Nanobody variants against a DUF4911 domain-containing protein

Target, a DUF4911 domain-containing protein from Oxalobacteraceae: MHAFFHTRSAQSQHRARPPRPRACLMQLTVDSHAVTALRALVMRTCGDAMEFMRVEACDHGARVRVWLCVSRALAVQVMEAVMRALPGAEFGRLTPLAVRGAA

Starting nanobody, numbered sequentially along the chain: QLQLVETGGGLVKPGGSLRLSCVVSGFTFDVFLMAWVRQAPGKELEWVSSILTRFGKAYYEDSVKGRFTISTDNAKNTLYLQMSSLKPEDTAVYYCARSKTFRIKGGYDHWGQGTQVTVSS

Every structure and outcome here reflects a computed prediction of the interface, not a laboratory measurement.

1. What do V31L, F32I and K100F do to the starting nanobody? Its V31 rests against target F91 and L94, F32 grazes F91, and K100 forms a backbone hydrogen bond with F91. Result: Predicted affinity decreases, and the starting design remains the parent sequence. The candidate has no reliable pose, so its contacts cannot show which mutation is responsible.

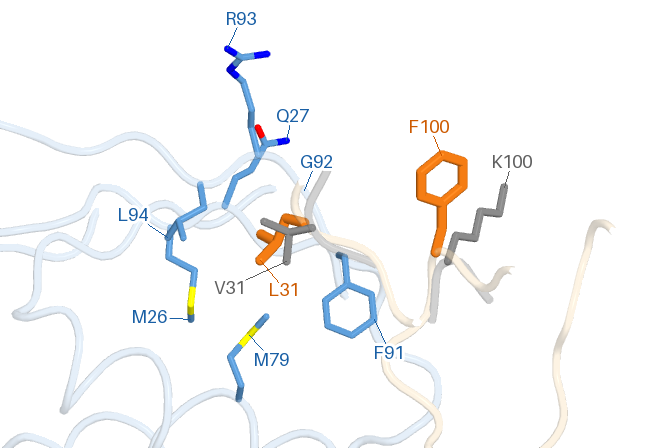
V31L and K100F are overlaid on the parent's pose near target M79, F91 and L94, with old side chains in gray, new ones in orange and target residues in blue. Each close-up shows one of several predicted models, with close polar atoms joined by dashes; the text goes by what most predictions agree on, which may be fewer bonds.

2. How does the nanobody respond to T101S and F102Y in CDR3? T101 only brushes target residues P87 to F91. F102 lies against target L28, M79, V82, M83, P87, A89, E90 and F91, and its backbone bonds to those of P87 and A89. Result: The modelled interaction gets weaker, and neither mutation is kept. No dependable pose emerges. Tyrosine's hydroxyl may be hard to fit into this largely nonpolar site, though T101S could also contribute.

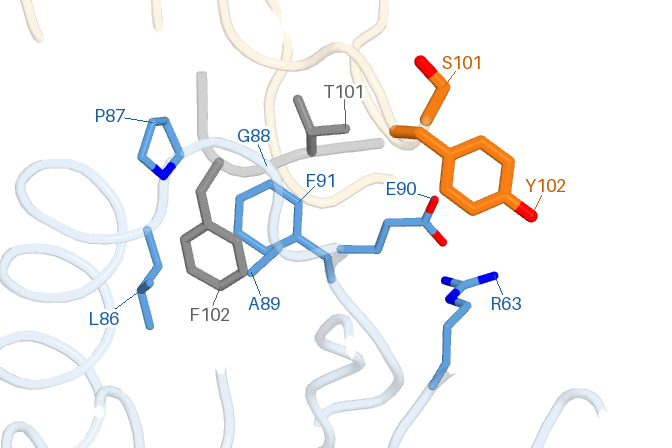
F102Y and T101S are overlaid on the parent's pose beside target P87, A89 and F91.

3. What follows from R54S and K57H in CDR2? R54 makes a backbone hydrogen bond to target R72, and K57 forms a salt bridge with target E80. Result: Predicted affinity is about the same, so the parent sequence stays. S54 retains the bond to R72, which evidently needs no arginine at position 54, and H57 hydrogen-bonds to E80. Keeping a polar link at each site may explain the tolerance.

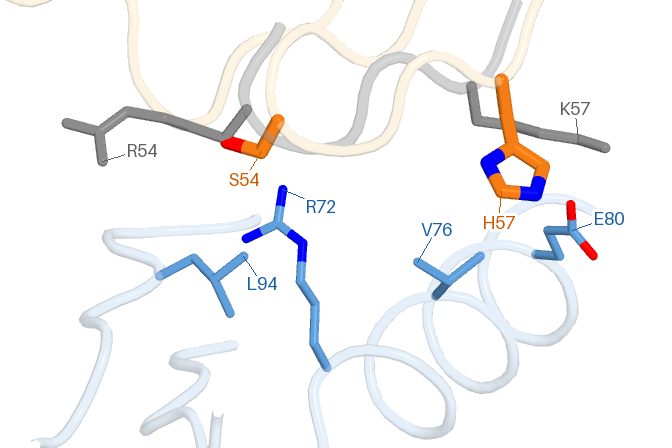
R54S and K57H appear with target R72, V76, E80 and L94.

4. What if F32I, F55W and F102I are made together? F32 lightly touches target F91, and F55 covers target R72, A75, V76, M79 and L94. F102 occupies the patch around target V82, M83, P87 and F91. Result: This candidate's modelled interaction is weaker, and it is set aside. Its placement is uncertain. Tryptophan may be too broad for the helix surface, or branched isoleucine may fit poorly at 102, but the effects cannot be separated.

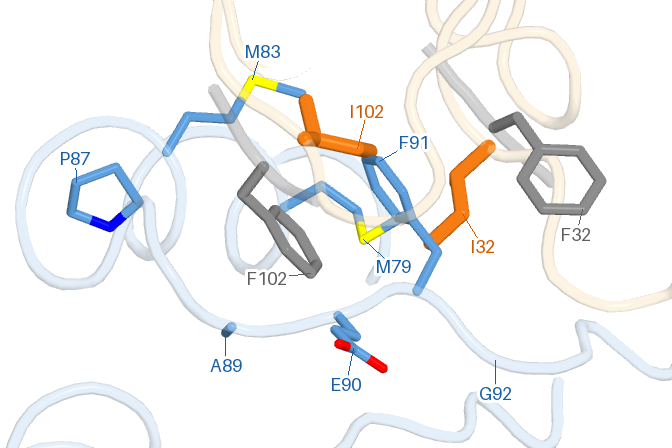
F102I and F32I are laid onto the parent's pose near target M83, P87 and F91.

5. What does F102A do by itself? It removes the ring from a CDR3 residue that contacts target L28, M79, V82, M83, P87, A89, E90 and F91. Result: Predicted affinity increases greatly, and this candidate becomes the parent sequence. A102 still touches target V82, M83, P87 and F91 and keeps the backbone bonds to P87 and A89. Its other contacts disappear, as does that between nanobody L33 and target F91. The ring probably crowds the site, whereas a methyl group lets the CDR3 backbone settle against the target loop. Touching more of the target need not mean fitting it better.

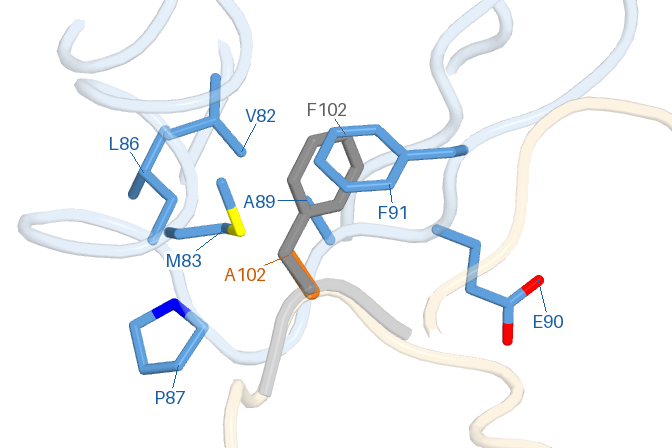
F102A is shown among target V82, M83, P87, A89 and F91.

6. How do L52W, R54Q and A102Y affect the new parent sequence? L52 sits on target M79 and F91, R54 bonds to target R72, and A102 nestles against target V82, M83, P87 and F91. Result: The modelled interaction gets much weaker, and the parent sequence is retained. With no trustworthy pose, crowding is only an inference, but large aromatic side chains replace smaller ones at positions that both face F91.

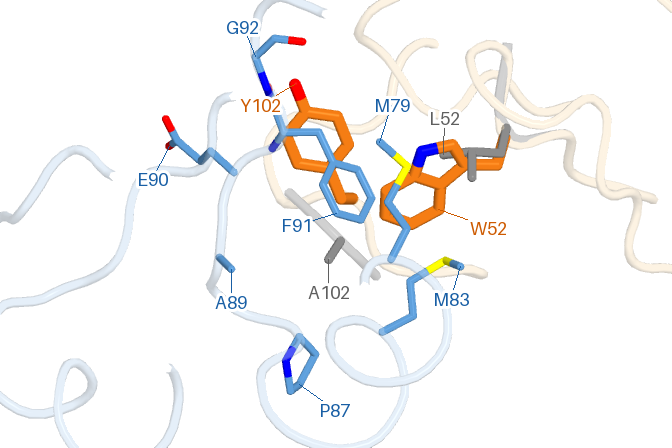
A102Y and L52W are superimposed on the parent's pose by target M79, M83, P87 and F91.

7. What comes of D30M, F55Q and K100R? In the parent sequence, D30 touches target R93, F55 lies on target R72, V76, M79 and L94, and K100 meets target E90. Result: There is a large decrease in predicted affinity, so none is carried forward. The nanobody cannot be placed with confidence. Polar glutamine is plausibly a poor substitute for a ring on this mostly hydrophobic surface, although the other mutations may share the blame.

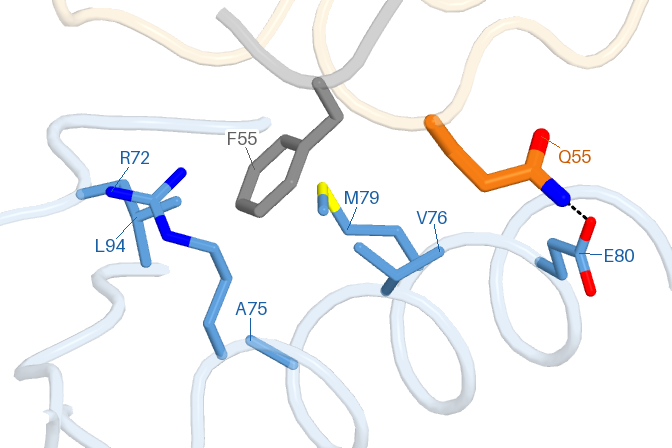
F55Q is drawn with target R72, V76, M79 and L94.

8. What happens with the serine mutations F32S and R103S? F32 has no consistent target contact in the parent sequence, while R103 leans on target P87 and bonds to it backbone to backbone. Result: The modelled interaction gets stronger, and both mutations enter the parent sequence. S103 keeps the backbone bond but gives up the packing, and S32 makes no steady contact. Elsewhere, nanobody Y59 now touches and hydrogen-bonds to target E80. The benefit may come indirectly from a shift in how the nanobody sits, and neither mutation can be credited alone.

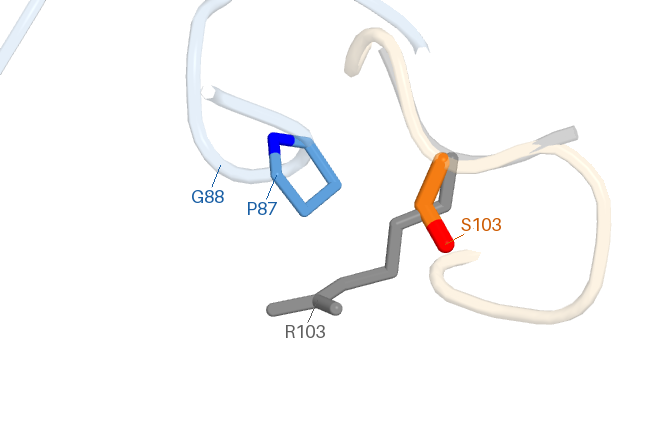
R103S is shown beside target P87 and G88.

9. How does CDR2 take to R54S, F55Y and Y59N? R54 now hydrogen-bonds to target R72 and the L94 backbone, and also rests on L94. F55 spans target R72, A75, V76, M79 and L94, while Y59 engages target E80 and M83. Result: Predicted affinity decreases sharply, and the candidate is dropped. It yields no credible pose. Since R54S is tolerated in candidate 3, the added hydroxyl at 55 or the lost ring at 59 seems more suspect, though R54 has more contacts to lose in this parent.

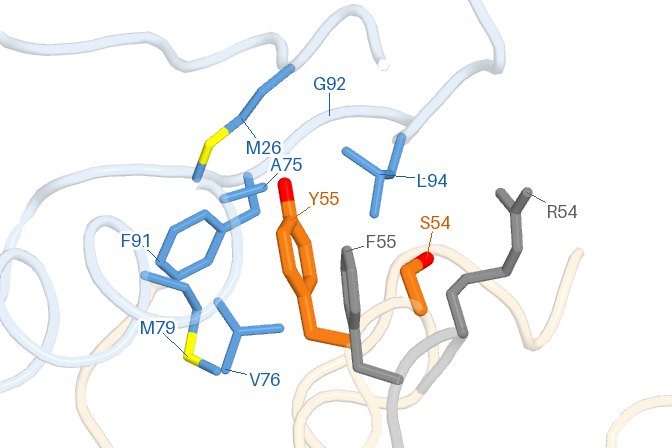
F55Y and R54S appear near target A75, V76, M79 and L94.

10. What is the effect of V31N, R54Q and K57H? V31 contacts target M79, F91 and L94 and shares a backbone bond with target G92. R54 bonds to target R72 and L94, and K57 pairs with target E80. Result: A weaker modelled interaction leaves the parent sequence in place. N31 hydrogen-bonds to the G92 backbone but leaves F91, and nanobody D30 loses its packing against G92. Q54 loses the bond to L94, and H57 touches target V76 instead of E80. Reduced nonpolar contact and the missing polar links could all contribute.

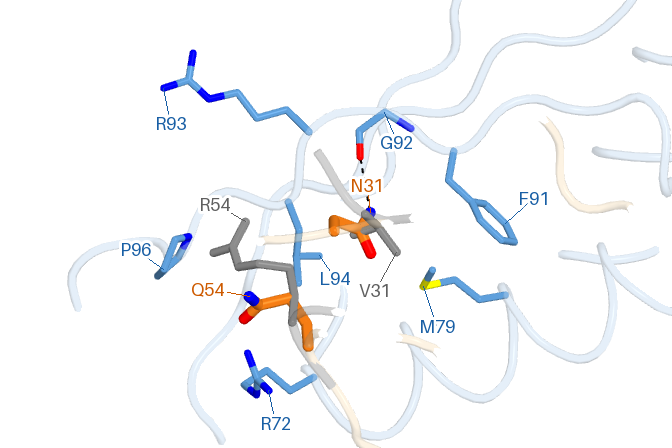
V31N and R54Q are shown with target R72, M79, F91, G92 and L94.

11. Where do M34L, K57R and S103R lead? M34 has no regular contact with the target, K57 forms the salt bridge with target E80, and S103 holds target P87 through the backbone. Result: Predicted affinity increases, making this candidate the parent sequence. R57 keeps the salt bridge and reaches target V76, while the restored R103 again lies against P87. L34 makes no steady contact, and nanobody I104 loses touch with target M83. Arginine's reach may help at either site, but an internal effect of L34 is also possible.

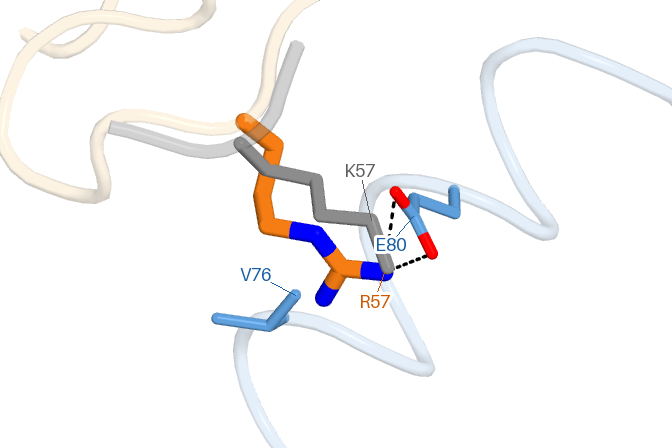
K57R is drawn next to target V76 and E80.

12. What about the larger side chains of V31M, A102I and R103W? V31 fits against target M26, M79 and F91, A102 against target V82, M83, P87 and F91, and R103 against P87. Result: The modelled interaction becomes far weaker, and the parent sequence stands. No pose is reliable enough to read. Renewed crowding at 102 would agree with candidate 5, although the extra bulk at 31 and 103 may matter too.

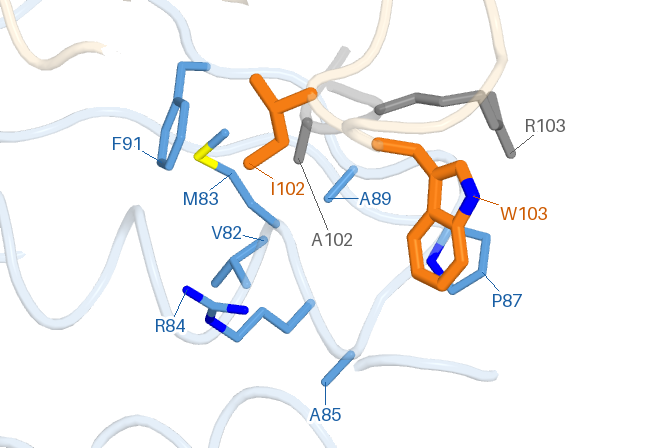
A102I and R103W appear with target V82, M83, P87 and F91.

13. How do D30E and A102L fare? D30 touches target G92 and hydrogen-bonds to the backbone of target R93, while A102 sits between the target helix and the loop carrying P87 and A89. Result: Predicted affinity decreases steeply, and both are discarded. The pose is again uncertain. Leucine is nonpolar like alanine, so its size is the likelier difficulty, and the longer glutamate might also disturb the bond to R93.

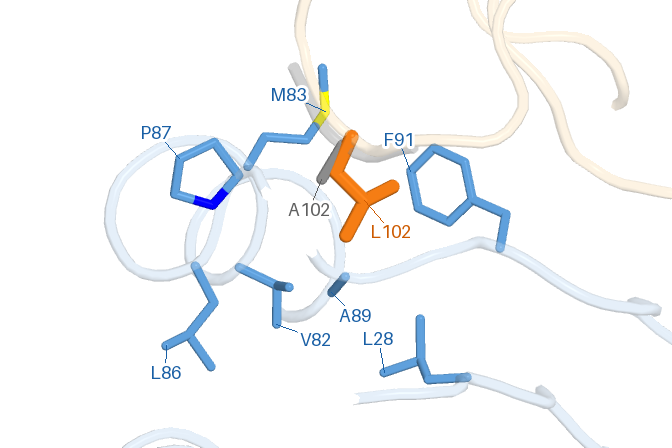
A102L is shown among target L28, V82, M83, P87 and F91.

14. What does the single mutation F55L do? The F55 ring lies across target R72, A75, V76 and M79 on the helix and L94 on a strand. Result: The modelled interaction gets weaker, so phenylalanine stays. L55 keeps the other contacts but no longer reaches A75. This suggests that hydrophobicity alone is not enough, and that a broad, flat ring fills the surface better.

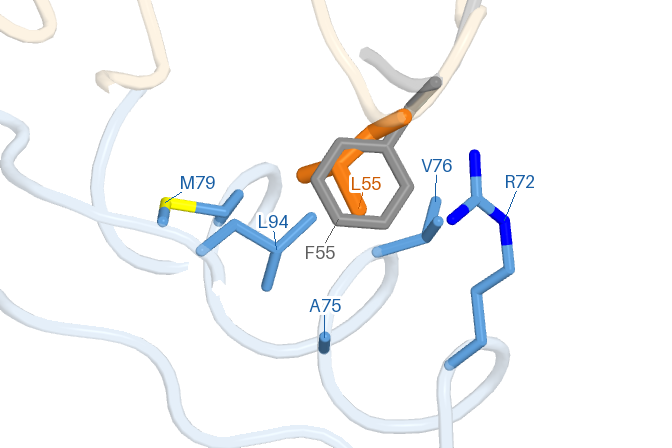
F55L is drawn against target R72, A75, V76, M79 and L94.

15. What happens when S32M, L52W and F55Y are combined? S32 skims target F91, L52 rests on target M79 and F91, and F55 covers the neighboring patch from target R72 to L94. Result: A large decrease in predicted affinity rules this candidate out, and it has no convincing pose. L52W and F55Y each also occur in an earlier candidate with a much weaker modelled interaction. That hints at little spare room around M79, though neither is tested alone.

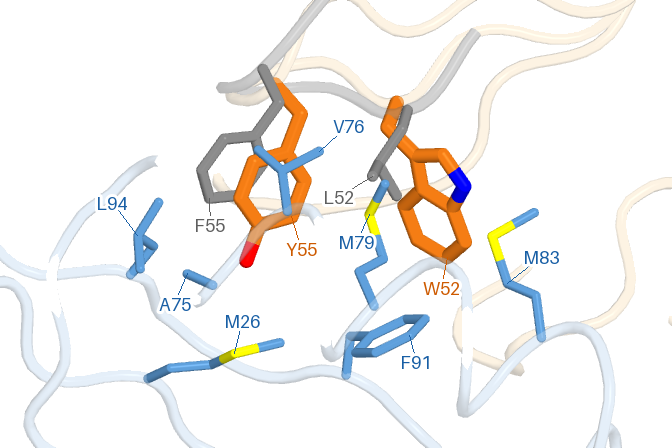
F55Y and L52W appear with target V76, M79, M83, F91 and L94.

16. What do F29D and R54G change? F29 lies against target R93, and R54 bonds to target R72 while touching L94 and hydrogen-bonding to its backbone. Result: Predicted affinity decreases, and the parent sequence is unchanged. D29 stays against R93 and adds a salt bridge, and nanobody I104 regains target M83. G54 keeps only the bond to R72. Losing the hold on L94, or adding glycine's flexibility, may outweigh the new charge pair.

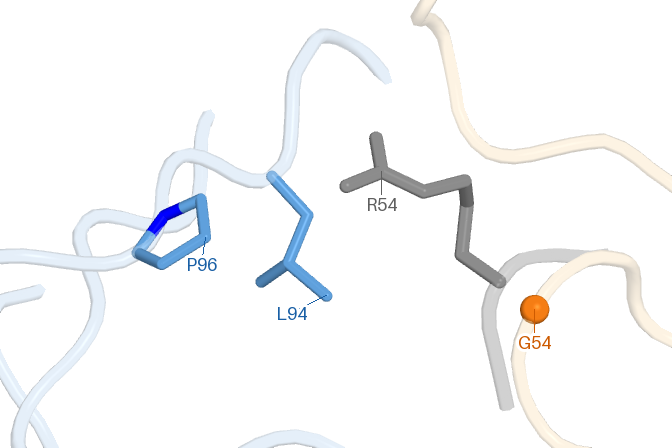
R54G is shown near target L94 and P96.

17. What if F29D and R54G are made along with R103N? In the parent sequence, F29 meets target R93, R54 holds target R72 and L94, and R103 touches and bonds to target P87. Result: The modelled interaction is essentially level with that of the parent sequence, which is kept. D29 forms the salt bridge with R93, G54 bonds only to R72, and N103 preserves the P87 contacts. Nanobody D30 loses its bond to R93. Comparison with candidate 16 suggests that R103N offsets the other mutations, but the contacts do not explain how.

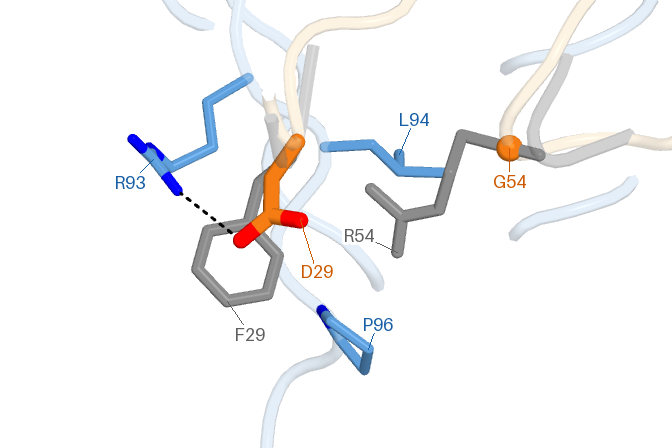
R54G and F29D are drawn with target R93, L94 and P96.

Candidate 11 ranks best overall. It differs from the start by F32S, M34L, K57R and F102A, and it has a confidently modelled interface and far higher predicted affinity.

Its sequence: QLQLVETGGGLVKPGGSLRLSCVVSGFTFDVSLLAWVRQAPGKELEWVSSILTRFGRAYYEDSVKGRFTISTDNAKNTLYLQMSSLKPEDTAVYYCARSKTARIKGGYDHWGQGTQVTVSS

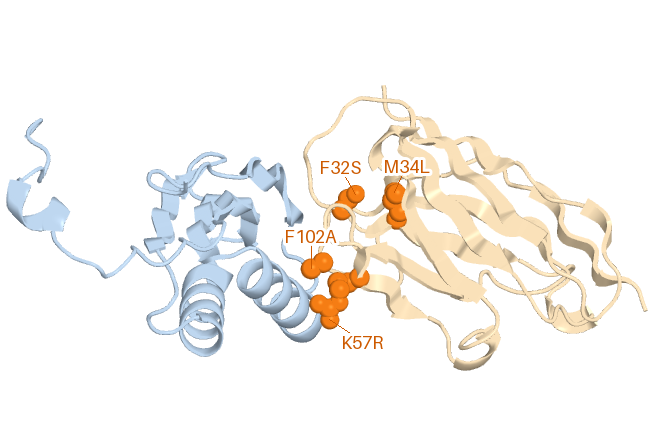
The whole final complex shows the target in pale blue and the nanobody in pale orange, with side chains that differ from the start as orange spheres.

What does this target want from a binder? The predictions favor close nonpolar packing around target M79, M83 and F91, supplied by nanobody V31, L33 and L52. The clearest preferences come from single mutations. Position 102 favors a small alanine, whose backbone bonds to target P87 and A89, and position 55 favors phenylalanine over leucine against the target helix and L94.

Around that center, the best model pairs a positive side chain at nanobody position 57 with target E80, supported by nanobody Y59, and uses nanobody R54 to hold target L94. Nanobody F29 and D30 meet target R93, while the backbones of nanobody V31, K100 and R103 bond to target G92, F91 and P87, respectively. Position 103 appears permissive, since arginine, serine and asparagine all keep its bond.

The predictions argue most clearly against bulk at 102 and against giving up the ring at 55. Tyrosine or tryptophan at 55, tryptophan at 52 and replacements for V31 also accompany lower predicted affinity, though only in combination with other mutations, so those warnings are less certain.